# Side-chain edits in a nanobody against a Mut7-C protein

The site on this bacterial ubiquitin Mut7-C domain-containing protein posed a problem of mixed chemistry. Nonpolar and aromatic side chains on its strands lay beside loops bearing arginines, amides and prolines, so a binder had to cover hydrophobic surface while accommodating charges and backbone polar groups. All structures and outcomes below were computed, and none was measured in an experiment.

Target sequence: MKLKVKLVSIFAKYAKEDEDGLTRIEGPATVRGLAEYLGLPIKRVRIVTVNGRQGNLQTALSDGDEVYIFPPAIGGG

Starting nanobody: EVQLLESGGGEVQPGGSLRLSCAASGFTVSDNYMSWYRQAPGKQREWVSTILDSGETVYAESVKGRFTISRDNAKNTLYLQMSSLRAEDTAVYYCAKLDDDDDDEDYTAIKYWGQGTLVTVKP

In silico complex, binder last:
């Protein structure tokens, strides 16, 4: 499947995009499977949107989905 | 306690502009990720924009270039400047504080919502 993945802030360095800016993974997949493919630290993948809806590691992904992944806030004080 | 109060909604013509405000109490806006969400009649609540504690801003593709999220740290207030408004922007707009304290895989990032402010784009 092809996904529109946007990795925010310090996660941007983990991007794996083709020449069209799409991330290609084997399906079926979840956000966890996407994060593992990208090499993201799984314990830090906590803030996710999928097609504008709040998601998590268990959220299922479909072809063409738009996924934003944010790093956790640093100042949890 | 955490409280969020949205204001600034109203009726506007297509192509018009509105500025939404969210007065926050019980926490410091600039120490948190803050978001705007919206819910149109008969639809699920959808993400609009987030401002990170660093000040970095992120937008849903449907609003990119038309909406600007910002904050005033002295007033502890979050803003959404909306321009070039369209009929599909009609919704109740909610201010939200993101919470990432929980290590559970099924955690929900947003526990606190305002009451919402209605934006109606009419001919």
């Amino acid at each position: 499947m092809k996904l529109k993945v946007k990795l925010v802030s310090i996660f941007a360095k983990y991007a794996k995009e083709d020449e069209d800016g799409l991330t290609r993974i084997e399906g079926p997949a979840t956000v966890r499977g996407l994060a593992e493919y990208l090499g993201l630290p799984i314990k830090r993948v906590r803030i996710v949107t999928v097609n504008g809806r709040q998601g998590n590691l268990q959220t299922a992904l479909s072809d063409g989905d738009e996924v934003y992944i944010f790093p956790p806030a640093i100042g949890g004080g | 306690e955490v409280q969020l109060l949205e204001s600034g909604g109203g009726e506007v013509q297509p192509g018009g502009s509105l500025r939404l405000s969210c007065a926050a109490s019980g926490f410091t806006v600039s120490d948190n990720y803050m978001s705007w969400y919206r819910q149109a009649p008969g639809k699920q609540r959808e993400w609009v924009s987030t401002i990170l504690d660093s000040g970095e801003t992120v937008y849903a593709e449907s609003v990119k270039g038309r909406f600007t999220i910002s904050r005033d740290n002295a007033k502890n207030t979050l803003y959404l400047q909306m321009s070039s408004l369209r009929a599909e922007d009609t919704a109740v707009y909610y201010c939200a504080k993101l919470d990432d304290d929980d290590d559970d895989e099924d955690y929900t990032a947003i526990k606190y919502w305002g009451q919402g402010t209605l934006v109606t784009v009419k001919p």

Residues were numbered sequentially along each chain, not by an antibody scheme. Each mutant was made from the current lead and compared with it.

## Y33L

The CDR1 edit Y33L ranked better than the starting design and became the current lead. Tyrosine had rested against target Ile47, Pro71, Pro72 and Ala73 and hydrogen-bonded to the backbone of both prolines, whereas leucine kept only Ala73. However, binder Leu52 now reached target Pro71, and binder Asp53 met target Ala73. Elsewhere, backbone hydrogen bonds to target Tyr68 and Gln54 disappeared, as did a like-charge approach between binder Glu61 and target Glu66. The smaller side chain may have let CDR2 settle against the proline loop.

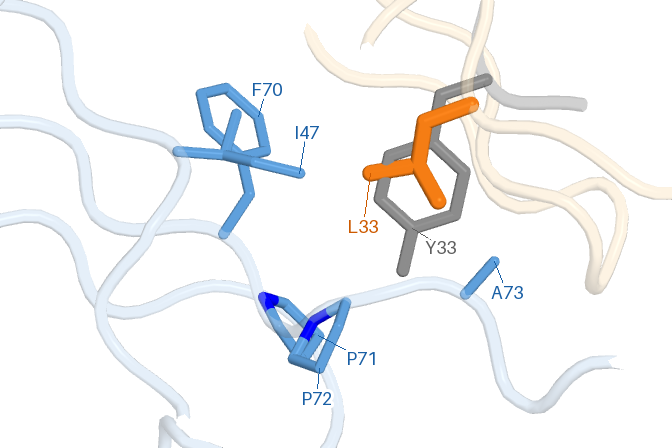
Y33L is shown with the old side chain in gray, the new one in orange, and target Ile47, Phe70, Pro71, Pro72 and Ala73 in blue. Each close-up shows one of several predicted models, with close polar atoms joined by dashes; some don't hold up in repeat predictions, and the text doesn't count them.

## D101E

D101E in CDR3 left the ranking about the same and was not kept. Both residues hydrogen-bonded to target Arg46 through their backbone, so the longer acid added no contact.

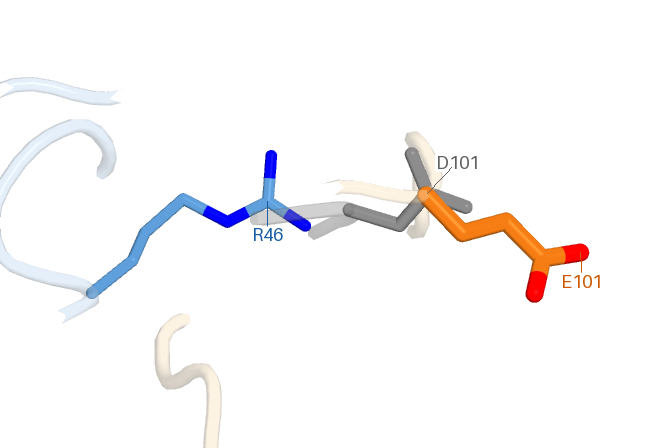
D101E is shown beside target Arg46.

## S54I+K111Y

The double mutant S54I+K111Y ranked better, and both edits were carried forward. Neither original residue had held a steady target contact. In CDR2, Ile54 now grazed target Ser9 and Ile74, while in CDR3, Tyr111 lay against target Gln54. Binder Tyr107 gained target Lys43 and Leu57, and binder Thr108 hydrogen-bonded to target Asn56. The added packing may have outweighed losses that included the salt bridge from binder Glu105 to target Arg32, but this comparison could not apportion credit between the edits.

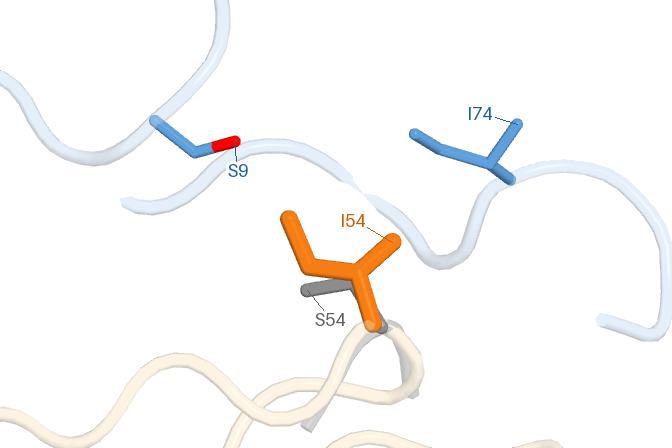
S54I is shown with target Ser9 and Ile74.

## D100I

With D100I in CDR3, the design ranked better and became the current lead. Aspartate had formed a salt bridge with target Arg46 and touched target Pro72. Isoleucine packed against both, while binder Tyr107 gained target Ile42 and binder Thr108 lost its hydrogen bond. Arginine has an aliphatic stem, and covering it along with a proline ring was plausibly worth more than the ion pair.

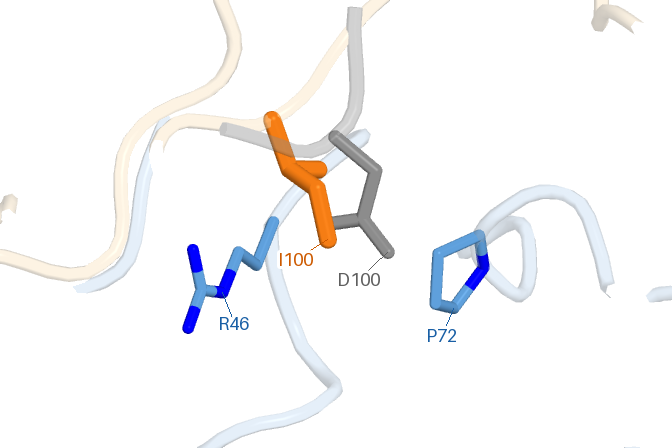
D100I is shown with target Arg46 and Pro72.

## E56L

E56L in CDR2 ranked worse and was dropped. Either side chain lay against target Ser9, so the contacts did not explain the decline. A polar residue may simply have suited the serine's surroundings better.

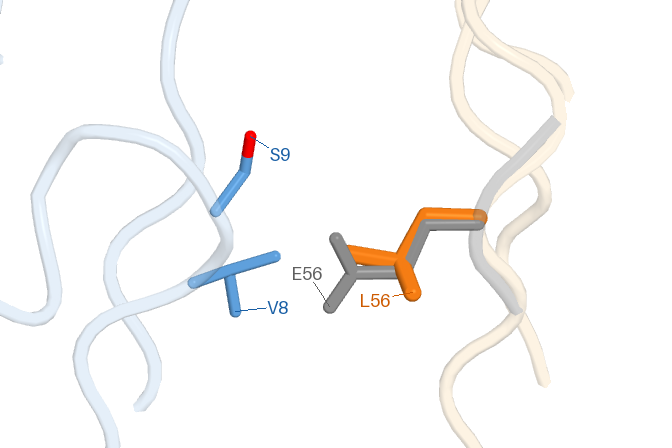
E56L is shown near target Val8 and Ser9.

## A109G

The CDR3 mutant A109G ranked below the current lead. Alanine had brushed target Arg46 and Ile47, whereas glycine brushed Arg46 and Gln54, and binder Tyr107 lost target Ile42. Glycine's greater backbone freedom may have loosened the loop.

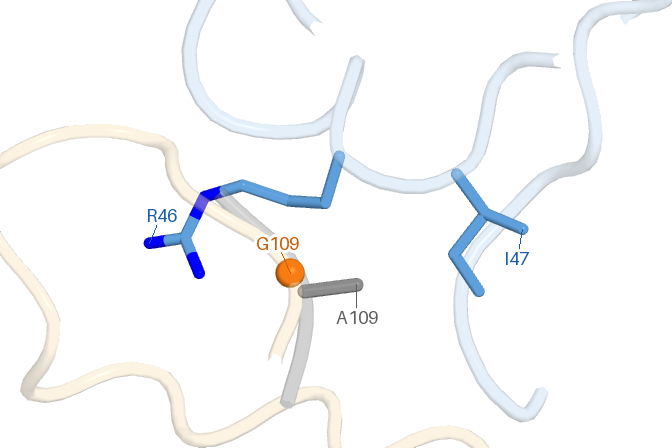
A109G is shown with target Arg46 and Ile47.

## I54S+Y111F

Together, I54S+Y111F ranked far worse. Restoring serine removed the contact with target Ile74, while phenylalanine still lay against target Gln54. The cost could have come from the lost nonpolar contact, the missing tyrosine hydroxyl or both.

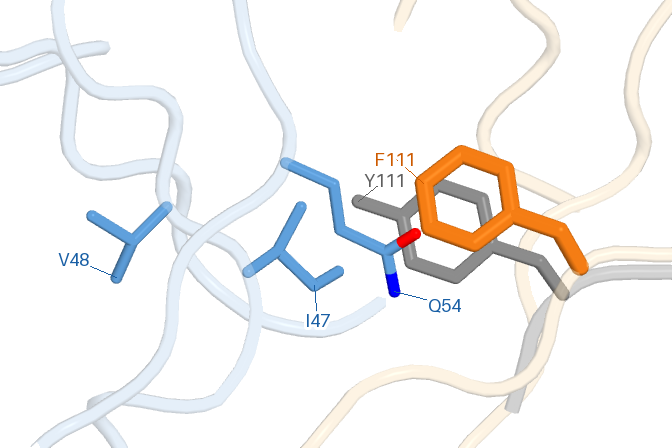
Y111F is shown with target Ile47, Val48 and Gln54.

## D31N+L33F

The CDR1 pair D31N+L33F ranked far below the current lead. Asn31 gave up a faint contact with target Ala73, and Phe33 spread beyond Ala73 onto target Ile47, Pro71 and Pro72. Despite new hydrogen bonds elsewhere, binder Leu52 lost target Pro71 and binder Tyr107 lost target Ile42. The ring may have displaced Leu52, although its effect was not separated from that of D31N.

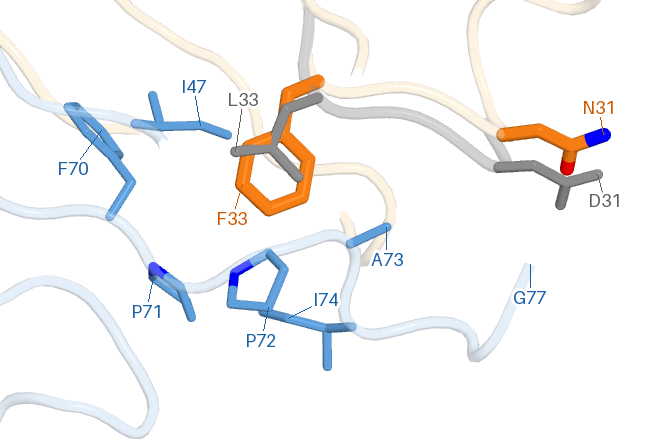
D31N+L33F is shown with target Ile47, Phe70 through Ile74, and Gly77.

## Y59W+L98F

A worse ranking followed Y59W+L98F. Each enlarged residue kept its predecessor's partner, with Trp59 in CDR2 skimming target Tyr68 and Phe98 in CDR3 resting on target Ile47. Binder Leu33 shifted from target Ala73 to Phe70, binder Leu52 lost target Pro71, and binder Asp101 lost its backbone bond to target Arg46. Extra bulk at either position may have disturbed the fit.

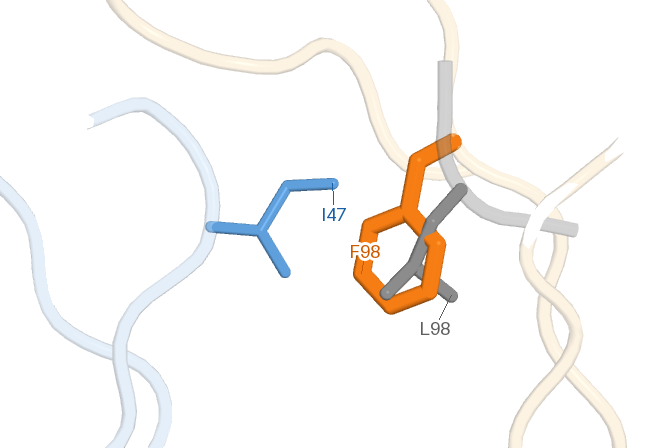
L98F is shown beside target Ile47.

## Y107T

Y107T in CDR3 ranked worse. Tyrosine had spanned target Ile42, Lys43, Arg46 and Leu57, but threonine scarcely reached Arg46, and the backbone bond from binder Asp101 was lost too. Gains elsewhere, including binder Ile100 against target Ile47, did not compensate. A broad ring probably suited this patch of aliphatic and basic side chains.

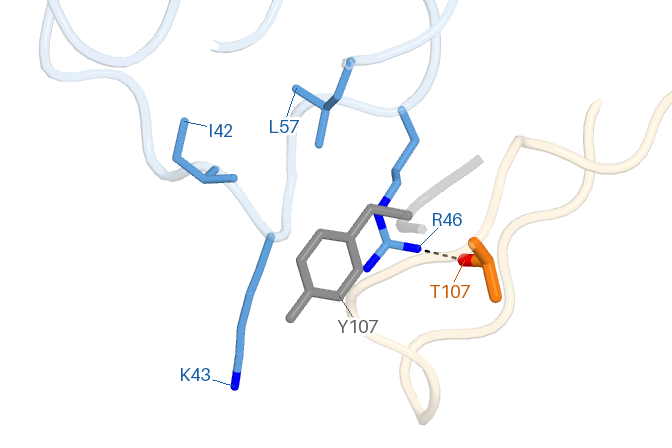
Y107T is shown with target Ile42, Lys43, Arg46 and Leu57.

## L33E

The L33E mutant ranked far worse. Leucine's packing against target Ala73 gave way to glancing contacts with target Ile47 and Phe70 through Ala73. Glutamate probably paid to shed water among nonpolar residues that offered no countercharge.

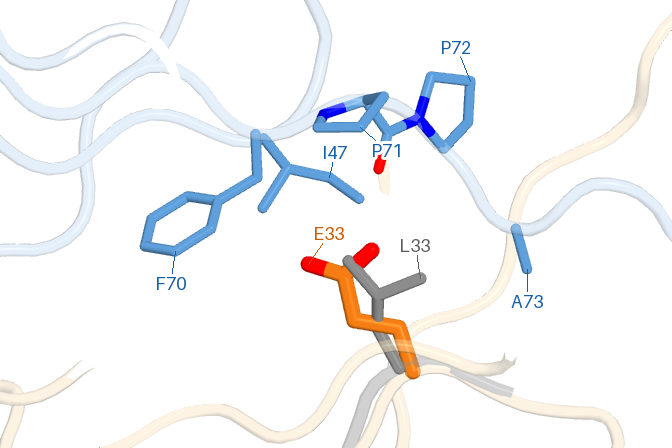
L33E is shown with target Ile47 and Phe70 through Ala73.

## Y111A

Y111A fell far below the current lead in rank. Alanine made only marginal contact with target Gln54, where the ring had rested. Binder Leu98 also lost target Ile47, which binder Ile100 picked up, and binder Tyr107 lost target Ile42. Tyr111 thus appeared both to cover the glutamine and to help position CDR3.

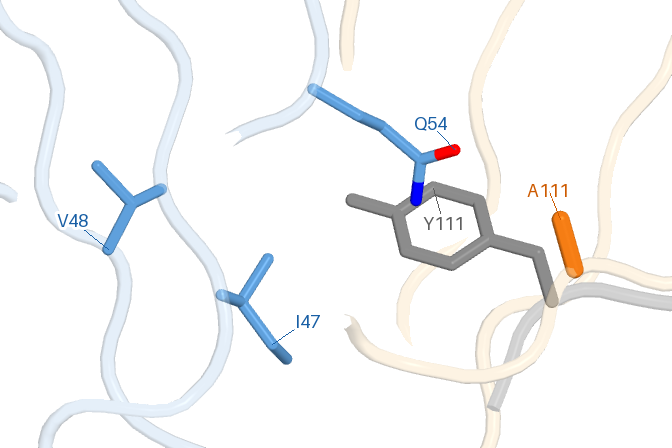
Y111A is shown with target Ile47, Val48 and Gln54.

## D101E beside Ile100

Made on the current lead, D101E ranked worse. The backbone hydrogen bond to target Arg46 persisted, and the contacts offered no explanation. The same edit had been neutral before S54I, K111Y and D100I were adopted, suggesting that its effect depended on the surrounding sequence.

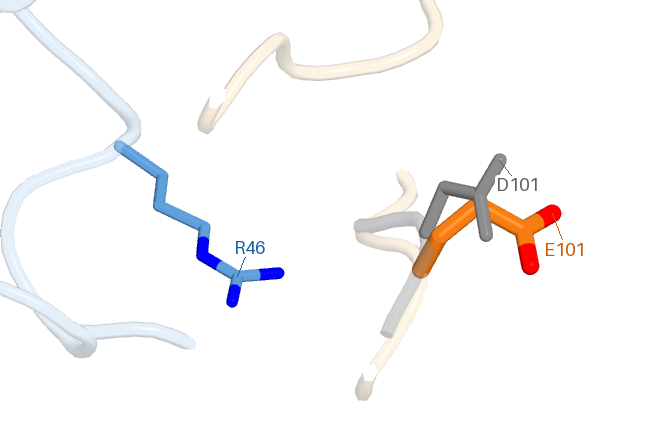
D101E is shown with target Arg46.

## L33Y

The reversion L33Y ranked far worse. Tyrosine kept target Ala73, regained Ile47, Pro71 and Pro72, and hydrogen-bonded to the Pro71 backbone. However, binder Leu52 moved from target Pro71 to Phe70, and binder Tyr107 lost target Ile42. As in the Phe33 mutant, the ring seemed to make its contacts at the expense of other binder residues.

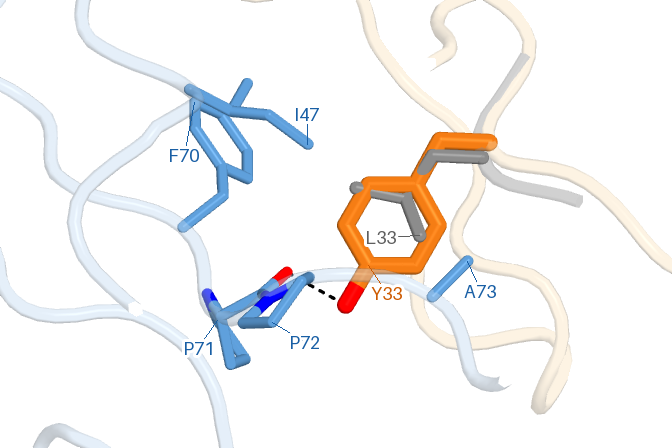
L33Y is shown with target Ile47 and Phe70 through Ala73.

## S30Q+D53T

Combining S30Q+D53T gave a far worse ranking. Position 30 in CDR1 had no stable target contact with either residue. In CDR2, Thr53 stayed against target Ala73 but lacked aspartate's hydrogen bond to the backbone of target Ile74, and binder Leu52 lost target Pro71. Carboxylates are good acceptors for backbone amides, which made the missing bond a plausible cause, though S30Q could not be excluded.

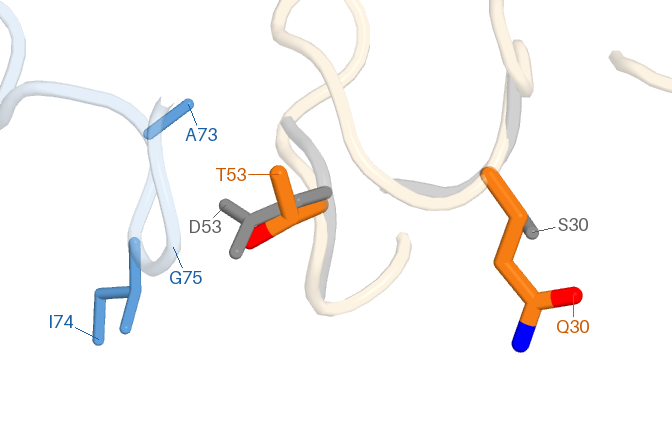
S30Q+D53T is shown with target Ala73, Ile74 and Gly75.

## Y111N

Y111N ranked far worse than the current lead. Asparagine exchanged packing against target Gln54 for a hydrogen bond to it. Binder Thr108 and Ala109 also gained hydrogen bonds, while binder Tyr107 lost target Ile42. Such bonds compete with water, and here they apparently could not replace the ring's coverage.

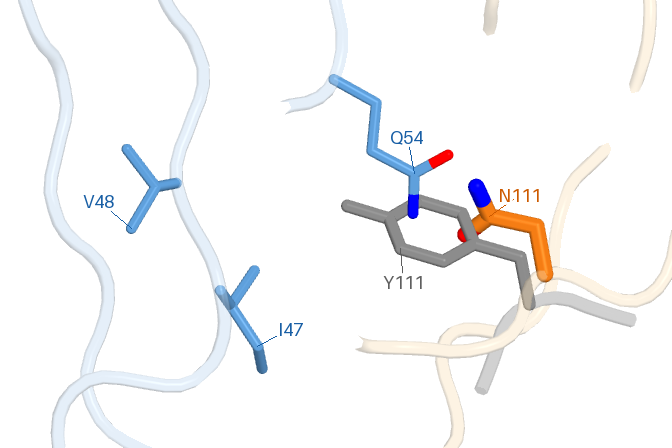
Y111N is shown with target Ile47, Val48 and Gln54.

## D31S

D31S ranked about level with the current lead and was not adopted. Serine, like aspartate, only grazed target Ala73, consistent with a peripheral position.

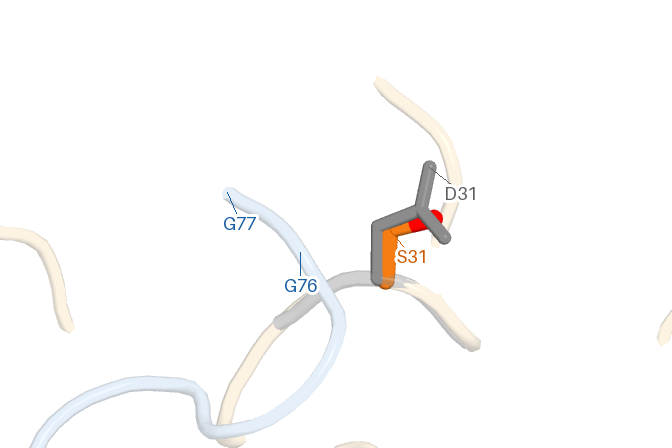
D31S is shown with target Gly76 and Gly77.

## D31S+L33Y

The D31S+L33Y mutant ranked far worse. The light contact at binder position 31 moved from target Ala73 to Gly75. Tyr33 kept target Ala73, added Ile47 and bonded to the Pro71 backbone, while binder Leu52 again traded target Pro71 for Phe70. Since D31S alone had been neutral and L33Y alone far worse, tyrosine was the likely cause.

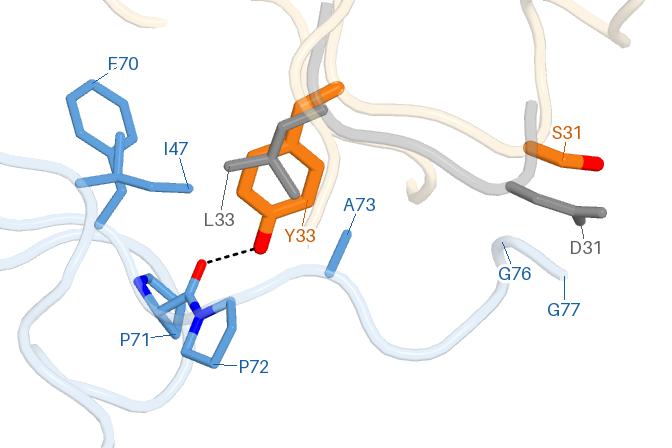
D31S+L33Y is shown with target Ile47, Phe70 through Ala73, Gly76 and Gly77.

## Y33L+S54I+D100I+K111Y

The best design overall carried Y33L+S54I+D100I+K111Y. It ranked far better than the start, and its interface was predicted with confidence.

Final nanobody: EVQLLESGGGEVQPGGSLRLSCAASGFTVSDNLMSWYRQAPGKQREWVSTILDIGETVYAESVKGRFTISRDNAKNTLYLQMSSLRAEDTAVYYCAKLDIDDDDEDYTAIYYWGQGTLVTVKP

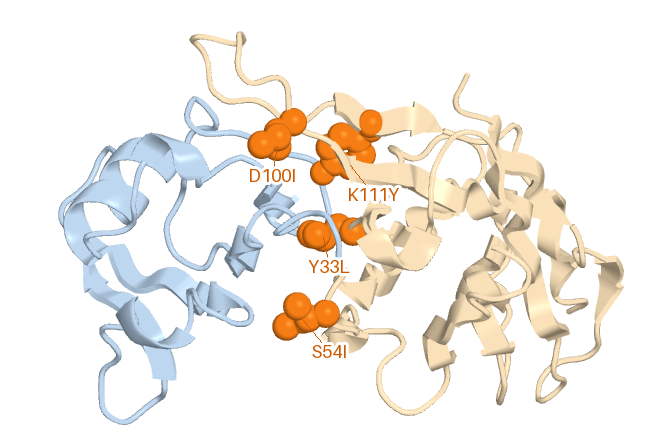
The final complex is shown with the target in pale blue, the binder in pale orange and the side chains that differ from the start as orange spheres.

## What the predictions favored

On the target's strands, the predicted interface retained a hydrophobic base. Binder Trp47, Thr50 and Val58 gathered around target Phe70, and binder Leu98 covered target Ile47, while binder Gln44 hydrogen-bonded to target Arg53 in a loop. None of these was edited alone, so their importance was inferred from contacts.

Along the target loop from Pro71 to Ile74, the predictions favored aliphatic binder residues, with Leu33 leaving room for Leu52 and, on less direct evidence, Ile54 adding cover beside a backbone hydrogen bond from Asp53. In CDR3 they favored nonpolar Ile100 against target Arg46 and Pro72, Tyr107 across target Ile42, Lys43, Arg46 and Leu57, and Tyr111 against target Gln54.

In the binder, the predictions disfavored an aromatic or acidic residue at position 33, small replacements for either of those tyrosines, leucine at 56, glycine at 109 and, in the final background, glutamate at 101. Position 31 tolerated serine. Overall, they favored side chains that packed well alongside their neighbors over those that merely added contacts or hydrogen bonds of their own.